Substitutions in a nanobody directed at RecX

The target was the regulatory protein RecX from a Bacillota bacterium: MTRKQNQKNQKPNNPKERAVRLLSYRNYTSAELRERLEREDYSLDEIESAIGWLEEIGYLNDQTTAELWVDHRNRFRPTGIYGLKRELEQKGVDAEIIDAVINTPEEDYDLALKLAKTRLERLKNLPTQKQYQRTAGLLQRRGFSWDVINKVLGSLFNSSLDTDL

The starting binder was a 118-residue nanobody: QVQLVQSGGGLVQAGGSLRLSCAASVRISGGFPWGWYRQAPGKQRELVADIRPAKFIKYADSGKGRFTISRDNAKNTVYLQMNRLKPEDTAVYYCHAFIFKEDLESAWGQGTQVTVSS

The predicted pose of the binder on its target:
């Protein structure tokens, strides 16, 4: 009982207040919130109690958070199934949730096609081979599967590409 | 126990407007979110809008541009103005606030049915 009391920042003794304030500024997954509260020196028992309470009242929900992330990506930065999975894994979302929220193959194809068409409008002054290469590279960096990439490129370059070496 | 008493709501035709009110029995701190959720049959409860610290306002995409949240501190009341209502807005709407006593607690209003007919 010799530990001196720390009053520097008037941090709440339990993490409920802190967690609600963090969630009011941005979305967190349960894993992200847990990690943040651990870095702020709350005990594991306090953290798990706060997370359980937030989940019970519906203020923290990894399914909902993952769905919002996917929706935002689809609207503003189209990202393929592998890219979405990678991002959600980095956010600590359980694999079962990830599999439930990522795009279907049909949605993935439509997003990749739209993205590729938009990019090709900026590449019209380049040789066809460079258009193909840059478009393929973009789709790969955005995490689309090779099957989707091949379908999209086949659709867009079908009659102008006779050099499938 | 803090009471959040809701009023407003009801049946309205598509394109119409409703204003929901939620009066708190005590002052609600501006340090925590205060706002509205809704739950349609068979769906999870979802945020509609809330007023956050520093008067930052968050709107769910489903109501952005059509819904406006405000609060009147003198009356301890938060309002949701809903314009251009759609059948998809049909749900029970709940007011929610955080209250600090000895620990932080969650308080919900009783719920108000909003039904939008085509």
């Amino acid at each position: 009982m010799t530990r001196k009391q720390n009053q520097k920042n008037q941090k709440p003794n339990n993490p409920k207040e802190r967690a609600v304030r963090l969630l009011s500024y941005r979305n967190y997954t349960s894993a992200e919130l847990r990690e943040r509260l651990e870095r702020e020196d709350y005990s594991l028992d306090e953290i798990e109690s706060a997370i359980g309470w937030l989940e019970e009242i519906g203020y923290l929900n990894d399914q909902t958070t993952a769905e919002l992330w996917v929706d935002h990506r689809n609207r503003f930065r189209p990202t393929g199934i592998y890219g979405l999975k990678r991002e959600l894994e980095q956010k600590g979302v359980d694999a079962e949730i990830i599999d439930a929220v990522i795009n279907t193959p049909e949605e993935d194809y439509d997003l990749a096609l739209k993205l590729a068409k938009t990019r090709l409008e900026r590449l019209k002054n380049l040789p066809t081979q460079k258009q193909y290469q840059r478009t393929a590279g973009l789709l790969q960096r955005r995490g689309f599967s090779w099957d989707v990439i091949n379908k999209v490129l086949g659709s867009l370059f079908n009659s102008s590409l006779d050099t499938d070496l | 126990q803090v009471q959040l008493v809701q009023s407003g709501g009801g049946l309205v035709q598509a394109g119409g407007s409703l204003r929901l009110s939620c009066a708190a029995s005590v002052r609600i701190s501006g340090g925590f979110p205060w706002g509205w959720y809704r739950q349609a049959p068979g769906k999870q409860r979802e945020l509609v809008a809330d007023i956050r610290p520093a008067k930052f306002i968050k709107y769910a995409d489903s109501g952005k541009g059509r819904f406006t949240i405000s609060r009147d501190n003198a009356k301890n009341t938060v309002y949701l103005q809903m314009n251009r209502l759609k059948p998809e807005d049909t749900a029970v709407y709940y007011c929610h606030a955080f209250i600090f006593k000895e620990d932080l607690e969650s308080a919900w209003g009783q719920g108000t049915q909003v039904t939008v007919s085509s």

The site centred on a hydrophobic patch formed by target Val20, Trp53, Ile57 and Tyr59. Binder Phe98 and Leu104 in CDR3 covered it, with Phe32 in CDR1 and framework Tyr37 alongside. Around it, binder Arg52 hydrogen-bonded to the backbone of target Ser24, and binder Asp103 and Asp61 formed salt bridges with target Lys16 and Arg75, respectively.

All structures and binding outcomes here were computational estimates, and none was measured. Numbering runs sequentially along each chain, following no antibody scheme, and every substitution was in the binder.

1. Leucine in place of Phe98, with valine in place of Leu104, scored below the starting design. Both original side chains had rested against target Val20 and Trp53. Shrinking them together may have left the patch poorly covered, though the mutant could not be placed reliably.

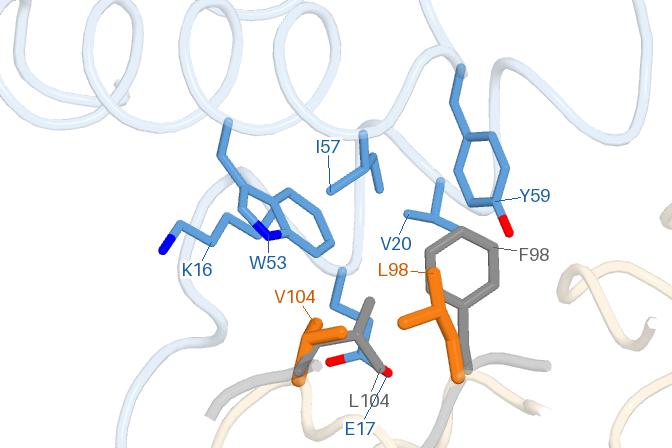
Leucine in place of Phe98 and valine in place of Leu104 near target Val20, Trp53 and Tyr59, with old side chains gray, new ones orange and target residues blue. Here and below, any dashes link polar atoms that lie close in one sampled model; the text follows the consensus of the predictions, so the two can differ.

2. Leucine in place of Pro53 and asparagine in place of Phe100 were predicted to be harmful. The CDR2 proline had grazed target Ser24 and Tyr25, and the CDR3 phenylalanine target Glu17. Such light contacts did not explain why the mutant lacked a clear binding position.

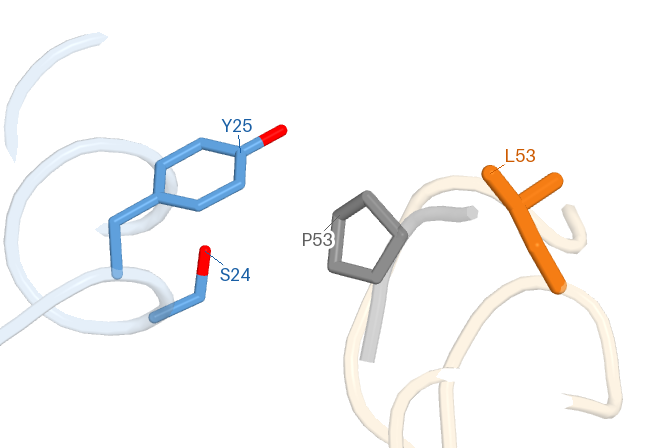
Leucine in place of Pro53, overlaid on the earlier pose beside target Ser24 and Tyr25.

3. For tyrosine in place of Asp103 and arginine in place of Ser106, the predicted effect was negative. The aspartate had bonded to target Asn14 and Lys16, while the serine lay against target Ile57. No dependable pose emerged, but tyrosine could not keep the salt bridge, and arginine may have suited its hydrophobic neighbour poorly.

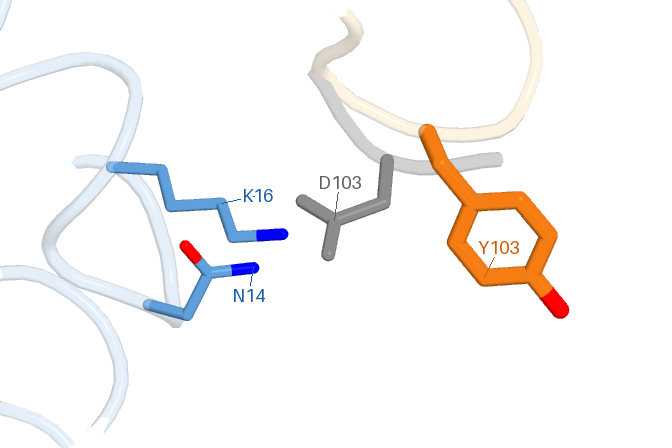
Tyrosine in place of Asp103, overlaid on the earlier pose beside target Asn14 and Lys16.

4. Tyrosine in place of both Phe32 and Phe98 scored below the running best. The first ring had met target Glu17, Val20 and Arg21, and the second the hydrophobic patch. Burying an added hydroxyl may have been costly, although the new rings' positions were uncertain.

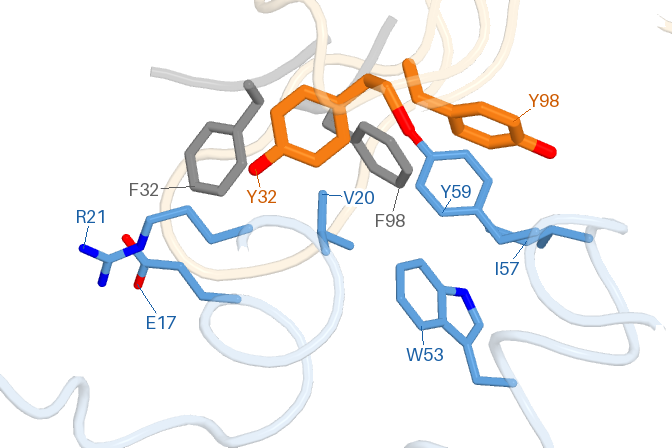
Tyrosine in place of Phe32 and Phe98, near target Val20, Arg21, Trp53 and Tyr59.

5. Valine in place of both Pro33 and Phe100 had a negative predicted effect. The proline had brushed target Val20, Ser24 and Tyr59, and the mutant's contacts were unresolved. Because proline restricts the backbone, its loss may have loosened CDR1.

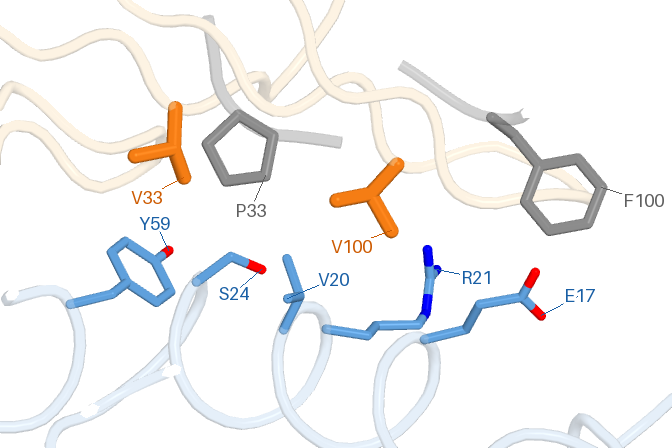
Valine in place of Pro33 and Phe100, near target Glu17, Val20 and Tyr59.

6. Isoleucine in place of Pro33, with methionine in place of Phe100, was predicted to be harmful. These larger alternatives to valine also gave no trustworthy arrangement near target Val20 and Glu17. Hydrophobic bulk apparently could not stand in for the original pair.

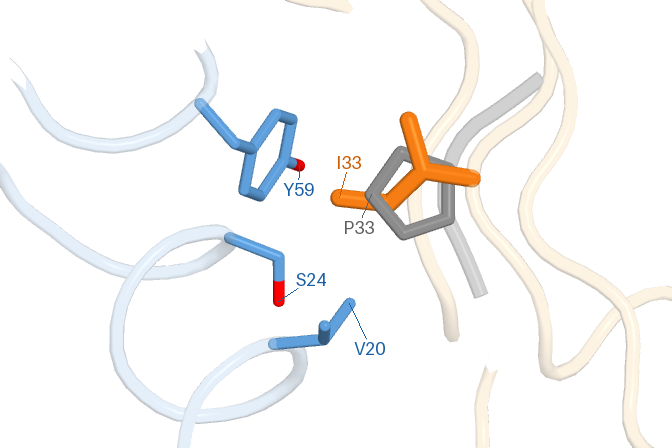
Isoleucine in place of Pro33, overlaid on the earlier pose beside target Val20, Ser24 and Tyr59.

7. The mutant with tryptophan in place of Gly31 and serine in place of Arg52 scored below the running best. The glycine had skimmed target Arg21, and the CDR2 arginine had reached the backbone of target Ser24. Serine was probably too short for that hydrogen bond, and tryptophan may have crowded CDR1, but the pose was too uncertain to tell.

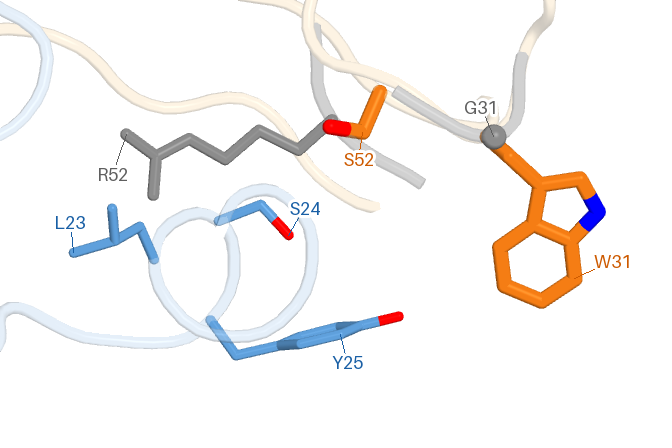
Tryptophan in place of Gly31 and serine in place of Arg52, overlaid on the earlier pose near target Leu23, Ser24 and Tyr25.

8. With glutamine in place of Gly31 and alanine in place of Arg52, the predicted effect was negative. Alanine's side chain could not hydrogen-bond to target Ser24, and no convincing pose appeared. Losing the arginine's reach and losing the glycine's flexibility remained inseparable explanations.

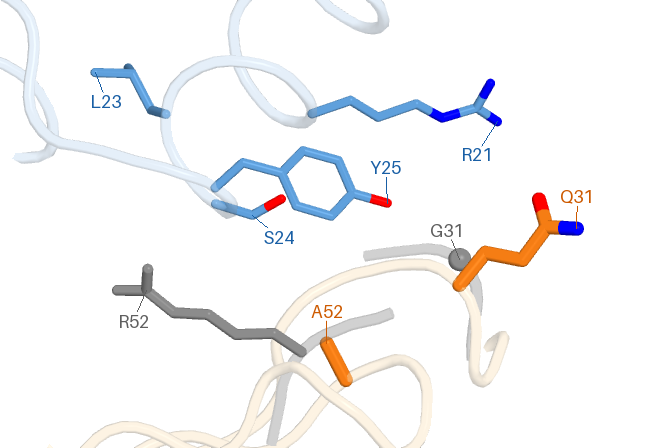
Glutamine in place of Gly31 and alanine in place of Arg52, overlaid on the earlier pose near target Arg21 and Ser24.

9. Leucine in place of Phe32, with valine in place of Leu104, was predicted to be helpful. Leucine only brushed target Val20 and Arg21, where the ring had pressed closely, while valine lay against target Lys16, Glu17 and Trp53. The nanobody shifted: its Pro33 settled on target Tyr59, its Gly31 backbone hydrogen-bonded to target Arg21, and its Arg45 bonded to the backbone of target Glu56. Binder Asp103 lost its salt bridge with target Lys16.

The smaller side chains may have allowed a better overall fit. The same valine had appeared in the first mutant, suggesting that the trouble there involved losing Phe98. Both substitutions were carried forward in the new running best.

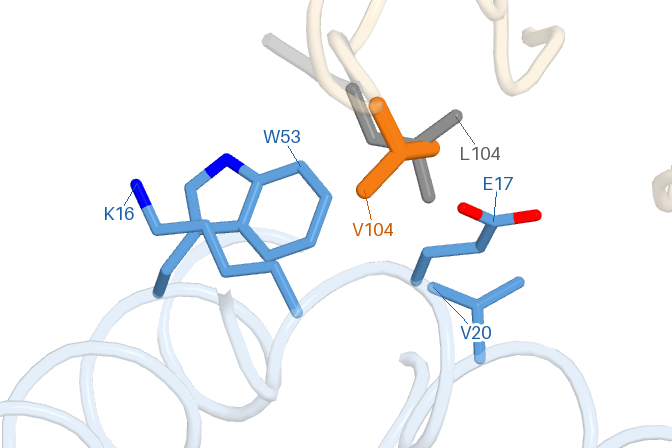
Valine in place of Leu104, near target Lys16, Glu17, Val20 and Trp53.

10. Leucine in place of Phe98 and tyrosine in place of Ser106 scored far below the new running best. The phenylalanine had spanned target Val20, Trp53, Leu54, Ile57 and Tyr59, with the serine against target Trp53 and Ile57. The mutant could not be positioned with confidence, perhaps because it underfilled the patch's centre and crowded its edge.

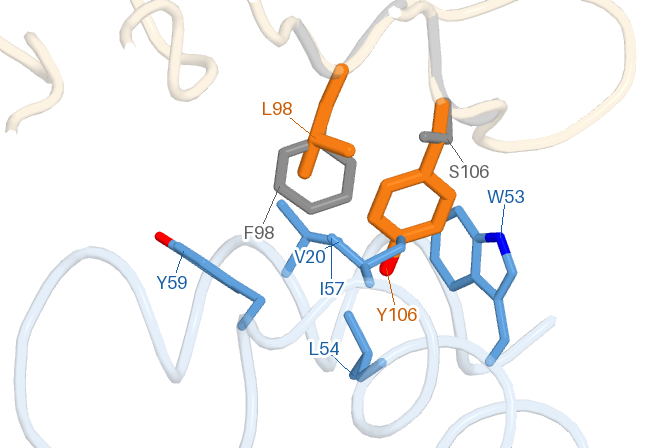
Leucine in place of Phe98 and tyrosine in place of Ser106, overlaid on the earlier pose near target Trp53, Ile57 and Tyr59.

11. Arginine in place of Phe56, with leucine in place of Phe98, had a strongly negative predicted effect. Binder Phe56 in CDR2 had made no consistent target contact, and the mutant's interface was undefined. Suspicion therefore fell again on removing the ring from the hydrophobic patch, although that substitution was never tested alone.

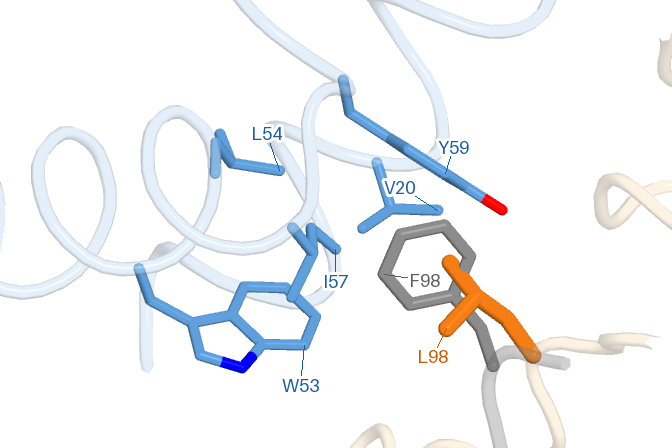
Leucine in place of Phe98, among target Val20, Trp53, Leu54, Ile57 and Tyr59.

12. Lysine in place of Pro33 and methionine in place of Ser106 were predicted to be very harmful. The proline had nestled against target Val20 and Tyr59, and the serine against target Trp53 and Ile57. The new contacts were unclear, but charge and extra length plausibly fitted these largely nonpolar surroundings badly.

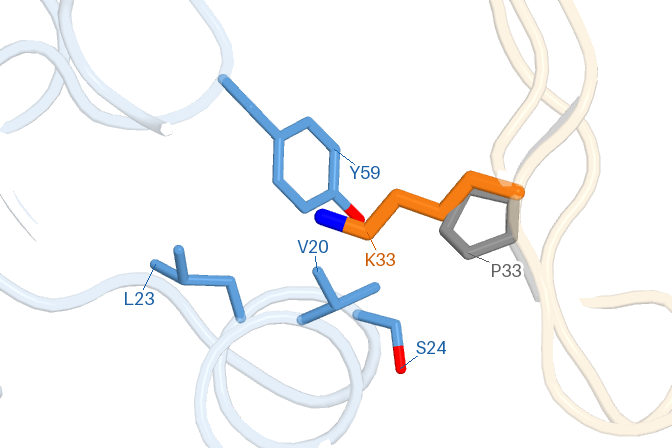
Lysine in place of Pro33, overlaid on the earlier pose beside target Val20 and Tyr59.

13. Glycine in place of Asp50, with asparagine in place of Asp103, scored far below the running best. Binder Asp50 in CDR2 had lightly touched target Tyr59, and binder Asp103 had hydrogen-bonded to target Asn14. Asparagine can also form such a bond, so the contacts did not readily explain the loss of a reliable pose.

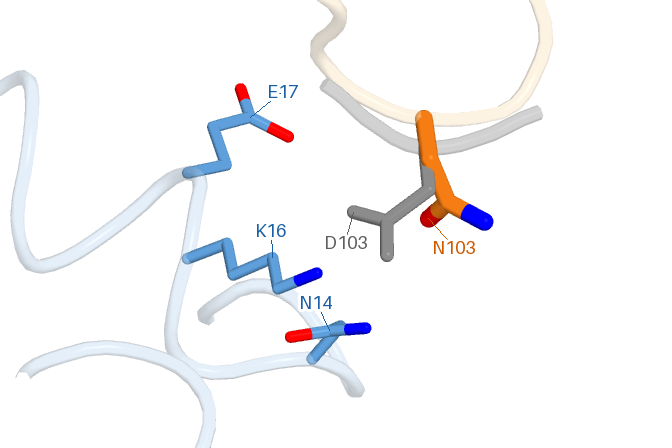
Asparagine in place of Asp103, near target Asn14, Lys16 and Glu17.

14. For phenylalanine in place of His96 and glycine in place of Ser106, the predicted effect was negative. The new CDR3 ring kept histidine's contact with target Ile57, but glycine lost that neighbour and only grazed target Trp53. Binder Arg45 lost its hydrogen bonds to the backbone of target Glu56 and Ile57, and binder Arg52 came away from target Tyr59. Local changes had apparently disturbed the wider interface.

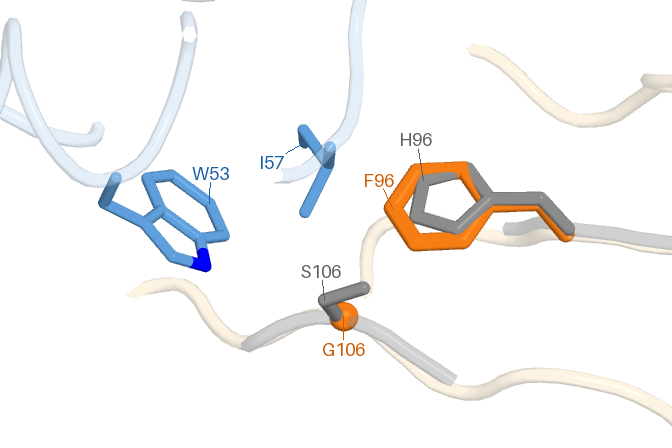
Phenylalanine in place of His96 and glycine in place of Ser106, beside target Trp53 and Ile57.

15. Arginine in place of Lys58, with threonine in place of Phe100, had a strongly positive predicted effect. The CDR2 lysine had only skimmed target Asn27 and Leu68, whereas arginine lay against target Leu68 and hydrogen-bonded to the backbone of target Tyr59. Threonine gave up the ring's contact with target Glu17 and found no lasting partner.

Elsewhere, binder Arg52 gained a hydrogen bond to target Asn27, binder Asp61 approached the like-charged target Glu67, and CDR3 lost some packing against target Asn14 and Trp53. Arginine's longer reach and broad hydrogen-bonding group offered a plausible explanation, though neither substitution was isolated. Both were carried forward.

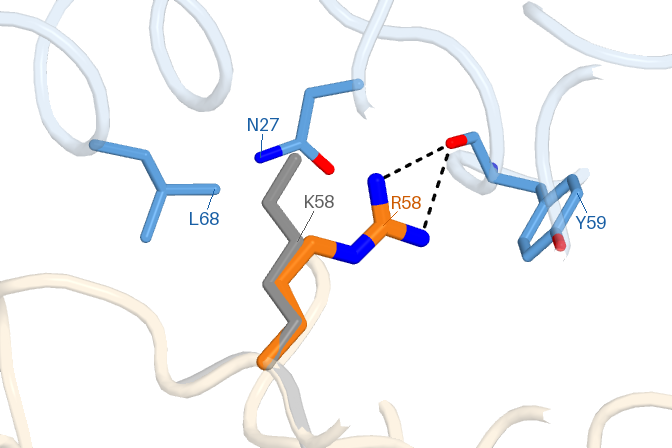
Arginine in place of Lys58, with the two binders overlaid near target Asn27, Tyr59 and Leu68.

16. Leucine in place of Pro33 and asparagine in place of Phe56 scored far below this running best. The proline had contacted target Val20 and Tyr59, and the phenylalanine by now lay along target Ser24, Tyr25 and Arg26. The mutant had no credible pose, possibly because it lost both a loop constraint and a broad packing surface.

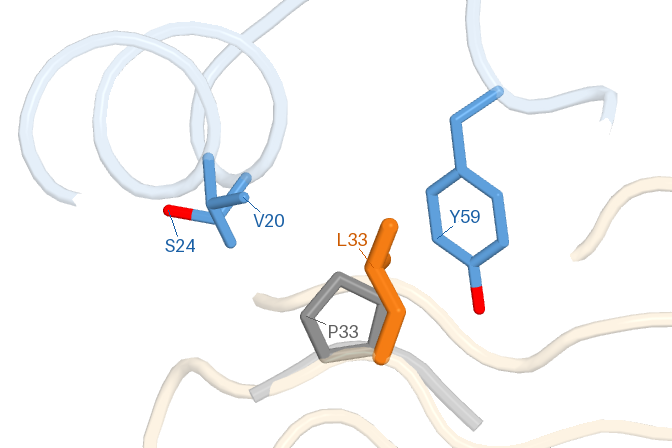
Leucine in place of Pro33, near target Val20, Ser24 and Tyr59.

17. Arginine in place of Leu32, with valine in place of Phe98, was predicted to be very harmful. The leucine had sat lightly against target Val20, and the phenylalanine across the hydrophobic patch. Their replacements could not be located reliably, but valine was probably too small and arginine may have brought unwelcome charge.

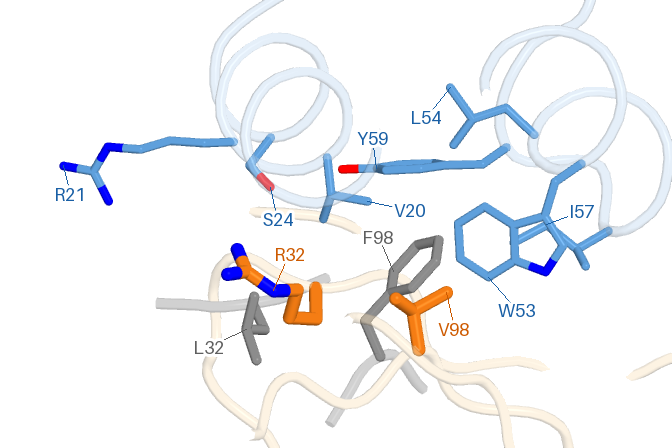
Arginine in place of Leu32 and valine in place of Phe98, near target Val20, Arg21, Trp53 and Tyr59.

The overall best was mutant 15, which scored far above the start and carried Leu32, Arg58, Thr100 and Val104: QVQLVQSGGGLVQAGGSLRLSCAASVRISGGLPWGWYRQAPGKQRELVADIRPAKFIRYADSGKGRFTISRDNAKNTVYLQMNRLKPEDTAVYYCHAFITKEDVESAWGQGTQVTVSS

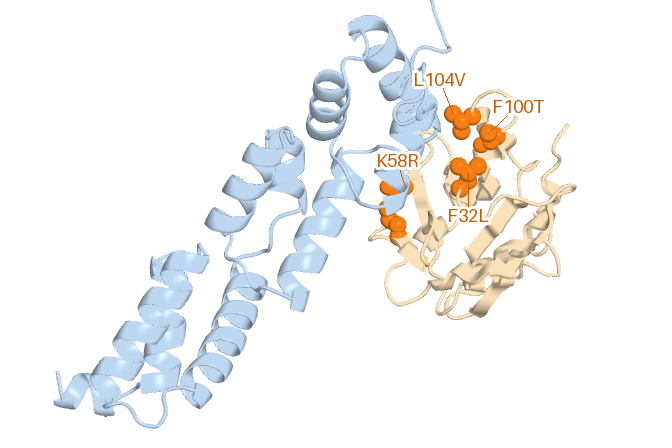
The final complex, with the target pale blue, the binder pale orange and side chains differing from the start as orange spheres.

Against RecX, the predictions favored phenylalanine at binder position 98, covering target Val20, Trp53, Leu54, Ile57 and Tyr59. Around it they favored proline at 33 and modest aliphatic side chains at 32 and 104, with binder Tyr37, His96 and Trp108 against target Ile57. At the rim, binder arginines at 45, 52 and 58 reached the target backbone, binder Phe56 covered target Ser24 to Arg26, binder Asp103 bonded to target Asn14, and binder Lys64 paired with target Asp71. Binder position 100 needed no ring in this setting.

The predictions disfavored mutants that replaced binder Phe98 or Pro33, shortened Arg52, or exchanged the small Ser106 for glycine or something bulky. Because substitutions always came in pairs, each single-position preference remained an inference.